Q: What surface does this minibinder cover on its target, the gamma subunit of a bacterial 2-oxoglutarate ferredoxin oxidoreductase?

Target sequence: MRQEIIIAGFGGQGVMLIGEILAYAGMLEGKRVSWMPSYGPEMRGGTANCSVVLTDEEDIGVPVVAEPTVVIAMSEPALQKFAPLVVSGGLLIFSEGLAPQNIRKDVVLMEIPATDIAVRLGEARVANMVFLGALVGATGCVSPKAVISSLKEKLPQRYHSLLPVNERAINEGIRLAHKLRGVVGV

Starting binder: MNAFERELQGLREFQNQFEETLKQAKERGGMDEEDEEIAEEFERGIEFMKEVAPVAYKYFIEELKKRNQ

This is the structural model for those sequences.
Amino acid sequence: MRQEIIIAGFGGQGVMLIGEILAYAGMLEGKRVSWMPSYGPEMRGGTANCSVVLTDEEDIGVPVVAEPTVVIAMSEPALQKFAPLVVSGGLLIFSEGLAPQNIRKDVVLMEIPATDIAVRLGEARVANMVFLGALVGATGCVSPKAVISSLKEKLPQRYHSLLPVNERAINEGIRLAHKLRGVVGV
Amino acid sequence: MNAFERELQGLREFQNQFEETLKQAKERGGMDEEDEEIAEEFERGIEFMKEVAPVAYKYFIEELKKRNQ
Repeated sequence: MRQEIIIAGFGGQGVMLIGEILAYAGMLEGKRVSWMPSYGPEMRGGTANCSVVLTDEEDIGVPVVAEPTVVIAMSEPALQKFAPLVVSGGLLIFSEGLAPQNIRKDVVLMEIPATDIAVRLGEARVANMVFLGALVGATGCVSPKAVISSLKEKLPQRYHSLLPVNERAINEGIRLAHKLRGVVGV
Repeated sequence: MNAFERELQGLREFQNQFEETLKQAKERGGMDEEDEEIAEEFERGIEFMKEVAPVAYKYFIEELKKRNQ
């Protein structure tokens, strides 16, 4: 198994935390992992992304992902920049309401109502965890158990009262991904 | 410049901007909450990179030495 993942959006959308939790979950399962952040020049309101590599098979090498197997795009600029890079047969997960240009027929498209789900759960700040859950459910690159264990370790202490709703958001993302992949697969 | 070197340069430039923000905050008696959250996220991310990607972390530290000669 090898997944090369780009997670991208605006600063403040929890982009980095998605990648940190995912990479740490891979470590808990004994996988080879790599994680690297990328920031735009502005501290506030700038772009943010990270690269995650998870593999059972070989050394990762340089931690830059040029041809991602999965992209999570949480903003329109992120979608425009990174959707074209997804490998044929890869996965593009993106926010509901964004408009991918040049609809790709060689990539699995997964449109996620992450904000609506998070609001329904009572905490808008967990929209990023819905995306994490969707990636886990769609790829199986790490187990849900490992992701929940990783969440408990990596969620900043000031947010630990929100652990239950973050866990629910991950589980909702997993359920949605299984539903969408099961429908396509049938 | 390859894609990895470009990402390292971007992290260096962000670190420099963060250090300037800290300096200005000390002069005015503290950082605002948004700047504190961004700084914590960045610092946590660099520490995580040290933990899970020590080779990339090593190159980032070398890249920091290139700022200002």

A: Its two helices lie across the target's strand from W35 to Y39. Around that strand, the target offers a helical face with E20, A23 and Y24, a nonpolar loop from V62 to V64, and the positive charges of R44, K154 and R158. All structures and binding effects here are computed estimates that no experiment has checked.

Q: What does F14N do in the binder's first helix?

A: Computed binding goes down. The phenylalanine rests against the target's Y39 and M43, whereas asparagine only grazes S38, Y39 and G40. A small polar amide probably cannot replace the ring's broad nonpolar surface.

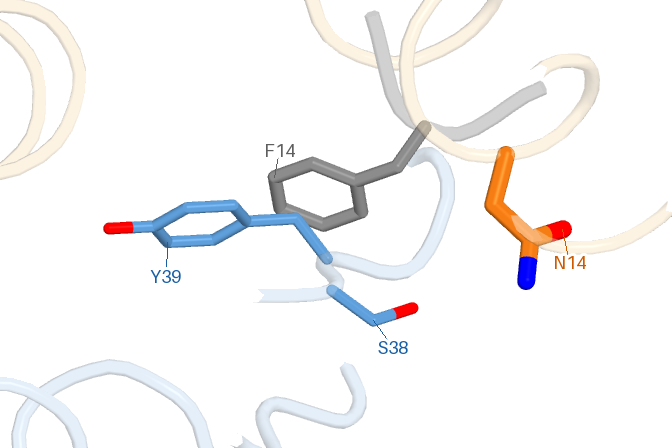
F14N beside target S38 and Y39, with the old binder laid onto the new pose; in the close-ups, old side chains are gray, new ones orange and target residues blue. Each close-up shows one of several predicted models, with close polar atoms joined by dashes; a bond that most other predictions lack is treated as absent in the text.

Q: And E34D+G45N, in the second helix?

A: This mutant is a much poorer predicted binder. Originally, binder E34 lies against target R44, and binder G45 sits just off target E20 and W35. The mutant cannot be placed reliably, so its contacts are unknown and neither substitution can be singled out.

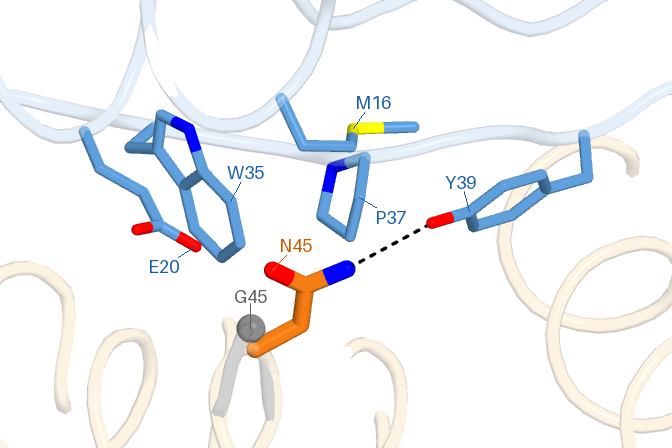
G45N with target M16, E20, W35, P37 and Y39.

Q: What about reversing a charge with E40R?

A: Predicted affinity is lower. Binder E40 forms a salt bridge with target R158, and arginine would face that residue with a like charge. Repulsion is plausible, though the mutant's position is too uncertain to confirm it.

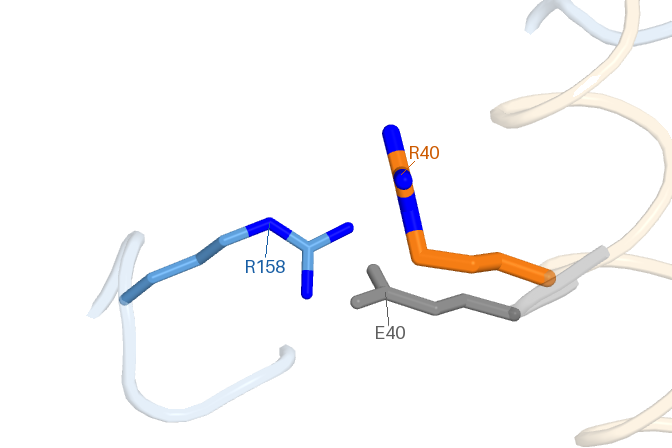
E40R and target R158.

Q: How does E34L fare?

A: The modelled interaction gets much stronger, and this becomes the running best. Like the glutamate, leucine lies against target R44, perhaps suiting the nonpolar stem of that arginine better. Leucine also favors helices. The binder repositions, bringing its R6 onto target V62, P63 and V64 while its L11 leaves target P37, so the gain may not be purely local.

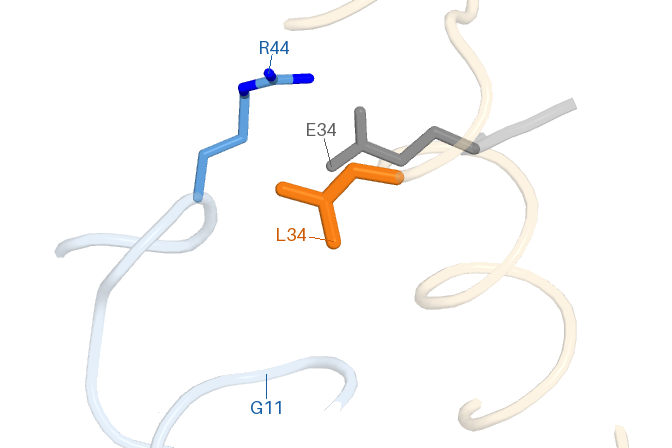
E34L with target G11 and R44.

Q: With L34 carried forward, what does F14L do?

A: The modelled interface deteriorates. In the running best, F14 touches target M16, P37 and Y39, while leucine reaches W35 and P37. Binder Q17 also loses its hydrogen bonds to target S38 and the Y39 backbone. Nonpolar character alone seems insufficient here.

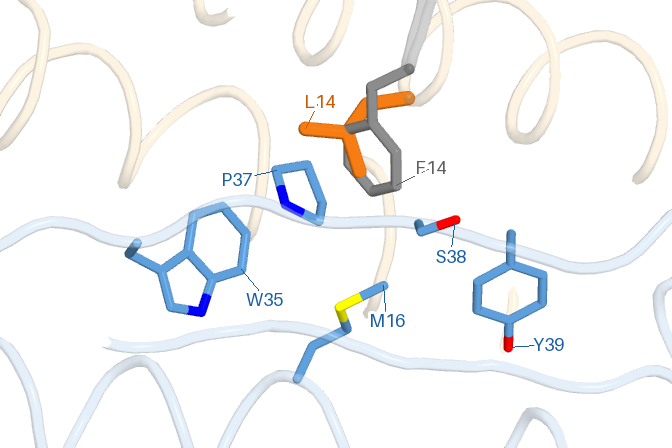
F14L among target M16, W35, P37, S38 and Y39.

Q: And the combination F14L+T21A?

A: Computed binding goes down sharply. Leucine keeps P37 but loses the ring's contacts with target M16 and Y39. Alanine settles against target M43, which the threonine only brushes. The drop exceeds that for F14L alone, suggesting an added cost from T21A that the contacts do not explain.

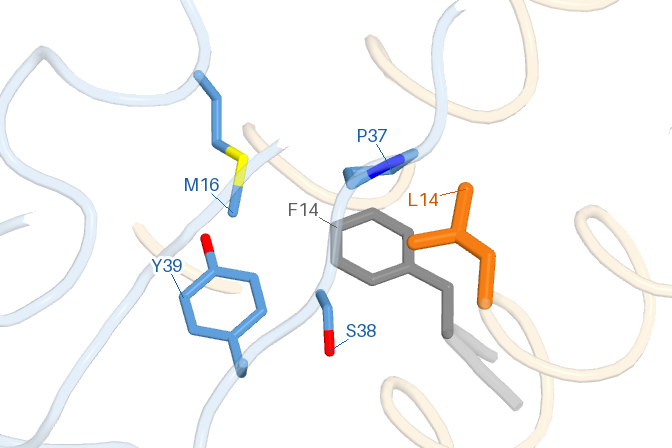
F14L with target M16, P37, S38 and Y39.

Q: What comes of A3M+E37N?

A: Predicted affinity is far lower. Methionine reaches target I60 and P63, where alanine only skims the loop. Binder E37 has no lasting partner, and asparagine merely brushes target R158 and Y159. Meanwhile, binder Q17 loses its bond to target S38, and binder I38 leaves target Y39. Those losses may matter, but the cost cannot be assigned to either substitution.

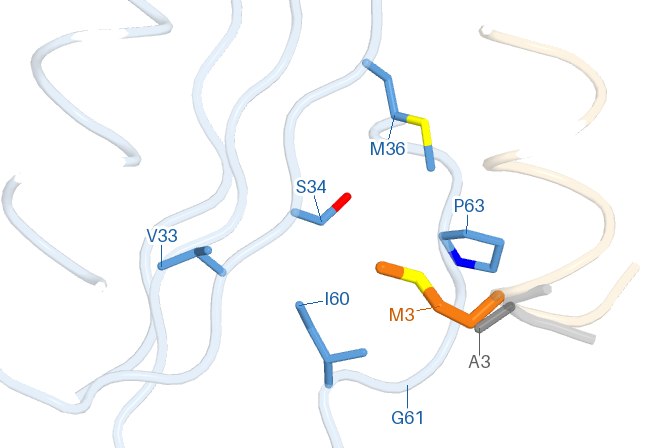
A3M near target V33, S34, M36, I60, G61 and P63.

Q: How about E7R+G45S?

A: The modelled interaction gets much weaker. Both positions previously make only glancing contact. Arginine now meets target M36 and V64 and hydrogen-bonds to S51, while serine touches target P37 and makes a backbone hydrogen bond with W35. However, the binder moves and its R6 leaves the target's V62 to V64 loop, so the new contacts may come at the expense of the overall fit.

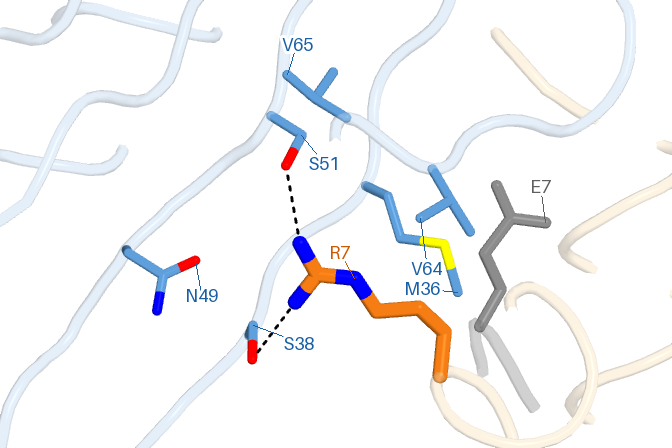
E7R with target M36, S38, N49, S51, V64 and V65, the old binder laid onto the new pose.

Q: What happens with R44Y+G45L on the binder?

A: It is a far poorer predicted binder. Binder R44 touches target P156 and forms a salt bridge with target E20, which tyrosine cannot do. Leucine adds bulk where glycine lies near target E20 and W35. Either could hurt, but no trustworthy arrangement emerges for the mutant.

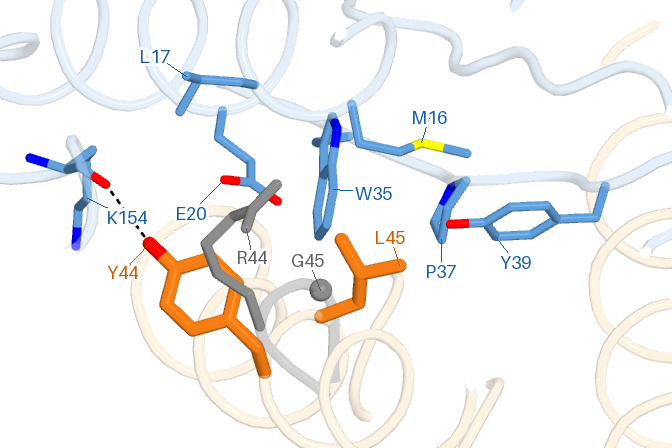
R44Y+G45L with target M16, L17, E20, W35, P37, Y39 and K154.

Q: And R28K+E51K?

A: The modelled interface deteriorates markedly. Binder R28 lies against target R44 despite their like charges, and lysine makes no consistent contact there. Binder E51 pairs with target K154, whereas its replacement only grazes target Y24 and M27. The binder also shifts, taking its R6 off the target loop. The lost salt bridge is a plausible cause, though the substitutions are not separated.

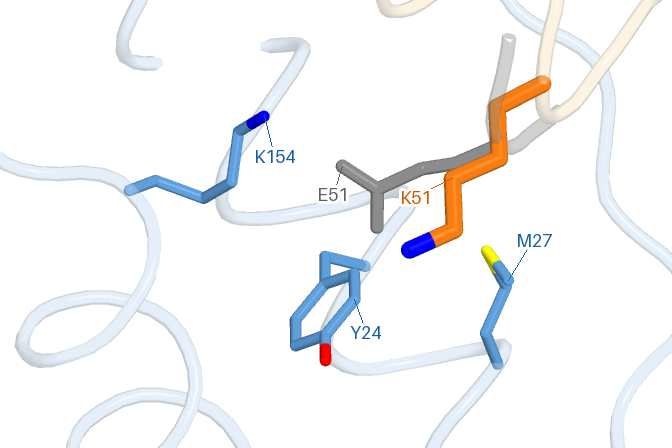
E51K near target Y24, M27 and K154.

Q: What does adding a hydroxyl through F42Y do?

A: Computed binding goes down. Binder F42 sits against target Y39, but tyrosine finds no stable partner, and binder I38 loses Y39 too. The hydroxyl may be hard to accommodate in this nonpolar cluster.

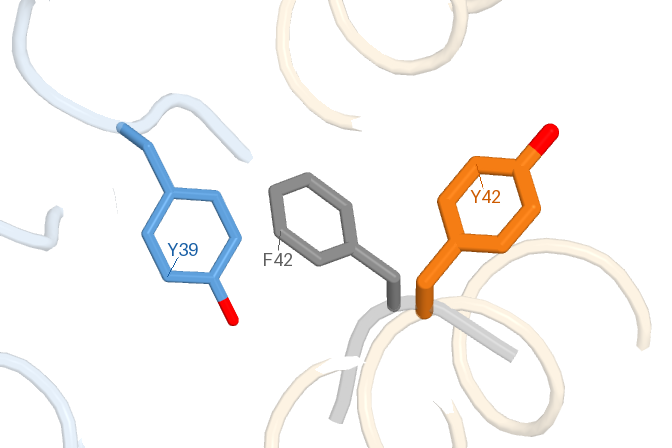
F42Y beside target Y39.

Q: What is the result of R6Y+M49L?

A: Predicted affinity is higher, making this the running best. Tyrosine keeps the arginine's contacts with target P63 and V64 and trades V62 for M36. Leucine keeps the methionine's contact with target W35 and adds P37. An aromatic ring and a branched hydrocarbon both plausibly suit these nonpolar surfaces, but the credit belongs to the pair.

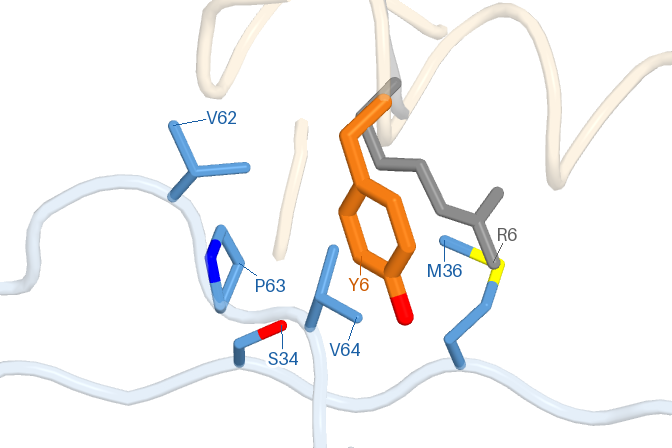
R6Y with target S34, M36, V62, P63 and V64.

Q: With Y6, L34 and L49 in place, how does E7Y+L34Y fare?

A: The modelled interaction gets far weaker. Binder E7 touches target M36, and Y7 adds W35 and P63, with a hydrogen bond to the W35 backbone. Binder Y34 keeps the leucine's contact with target R44, adds G11 and bonds to the M43 backbone. Yet binder Y6 loses target M36 and V64, and binder Q17 loses its bond to target S38. The new rings may be displacing better contacts.

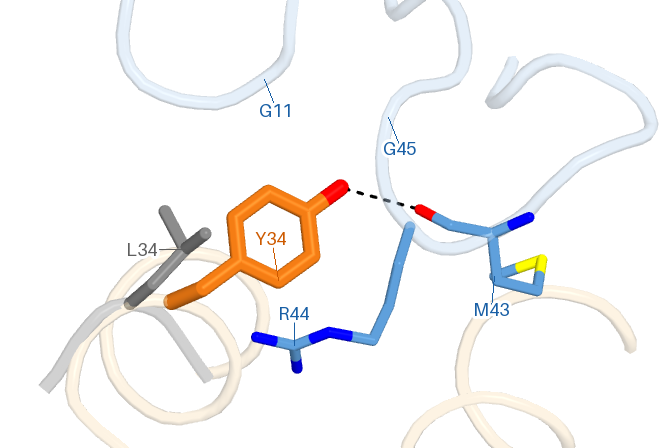
L34Y with target G11, M43, R44 and G45.

Q: What does F14L do in this background?

A: Computed binding goes down steeply. F14 here covers target P37, S38 and Y39, while leucine meets W35 and P37. Binder Q17 again loses its hydrogen bonds to the strand, and binder I38 leaves target Y39. The phenyl ring appears to support its neighbors' contacts as well as its own.

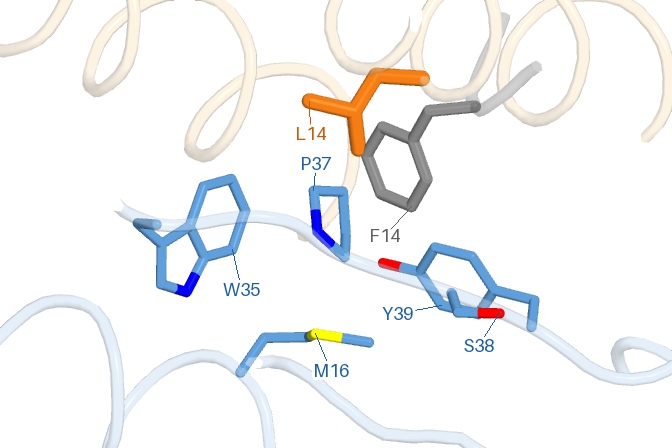
F14L against target M16, W35, P37, S38 and Y39.

Q: What about F48D in the second helix?

A: Predicted affinity is much lower. Binder F48 spans target E20, A23, Y24, W35 and K154. Aspartate gains a salt bridge with K154, but abandons A23 and Y24 and puts a negative charge beside target E20. The ion pair apparently cannot make up for that.

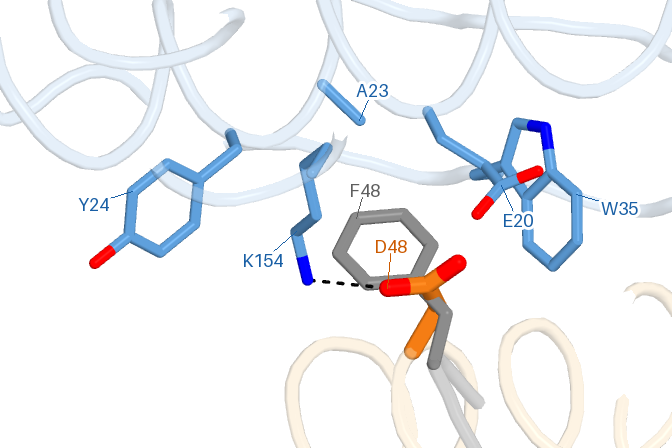
F48D among target E20, A23, Y24, W35 and K154.

Q: And F48G?

A: The modelled interface deteriorates greatly. Of the patch the ring covers, glycine only brushes target E20 and W35. No charge is introduced here, so losing the ring is probably costly in itself, although glycine may also loosen the helix.

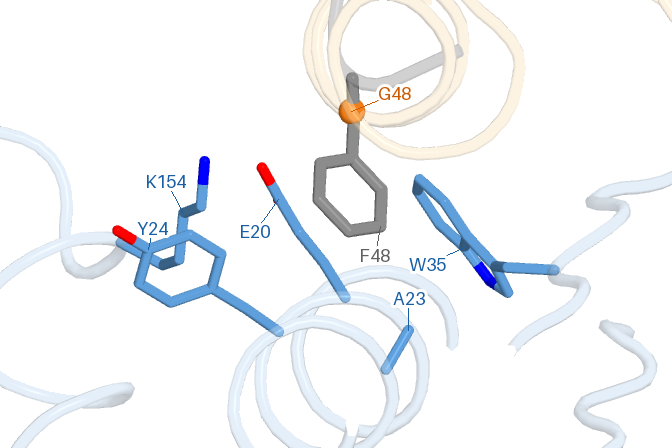
F48G among target E20, A23, Y24, W35 and K154.

Q: How does the larger ring of F14W compare?

A: This mutant is a poorer predicted binder. Tryptophan retains target P37 and Y39 and adds W35, but loses S38, as does the hydrogen bond from binder Q17. Since asparagine, leucine and tryptophan all fall short, the site seems to prefer phenylalanine's particular size and shape.

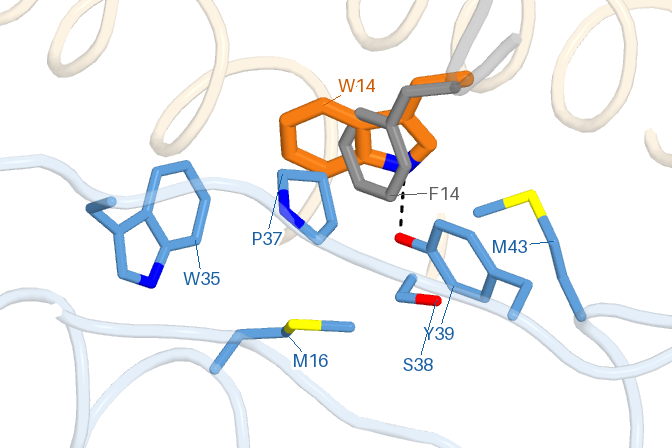
F14W with target M16, W35, P37, S38, Y39 and M43.

Q: What does E40D do?

A: Computed binding is about the same, and the running best stays as it is. Aspartate preserves the glutamate's salt bridge with target R158. Taken with E40R, this suggests that charge matters more here than length.

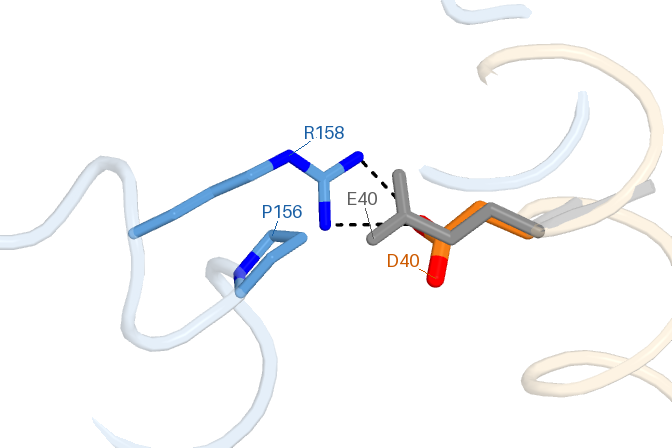
E40D near target P156 and R158.

Q: Which design is best overall?

A: The one carrying R6Y+E34L+M49L. Its predicted affinity is far higher than the starting binder's, and its interface is modelled with confidence.

Final binder: MNAFEYELQGLREFQNQFEETLKQAKERGGMDELDEEIAEEFERGIEFLKEVAPVAYKYFIEELKKRNQ

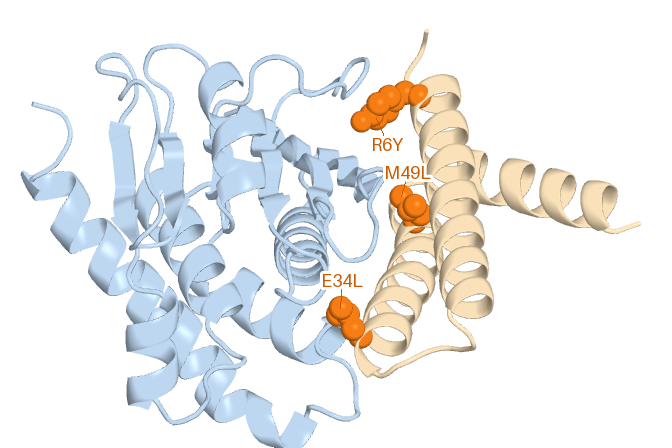
The whole final complex, with the target pale blue, the binder pale orange and side chains that differ from the start as orange spheres.

Q: So what does this target want from a binder?

A: The predictions favor nonpolar coverage of the target's central strand and adjoining helix. Phenylalanine suits binder position 14, over target P37 to Y39, position 42, against Y39, and position 48, between target Y24 and W35. Leucine is favored at 34, against target R44. Y6 on the target's P63 and V64 and L49 on its W35 and P37 are favored as a pair.

Around this core, the predictions favor either acid at binder position 40, facing target R158. Less directly, they support keeping binder Q17 bonded to the strand, binder R44 paired with target E20, and binder E51 paired with target K154.

They disfavor resizing the ring at binder position 14, adding a hydroxyl at 42, removing the ring at 48 or reversing the charge at 40. Larger residues at 7 and 45 also warrant caution, though they appear only in double mutants. Extra contacts are a poor guide when established ones are lost in exchange.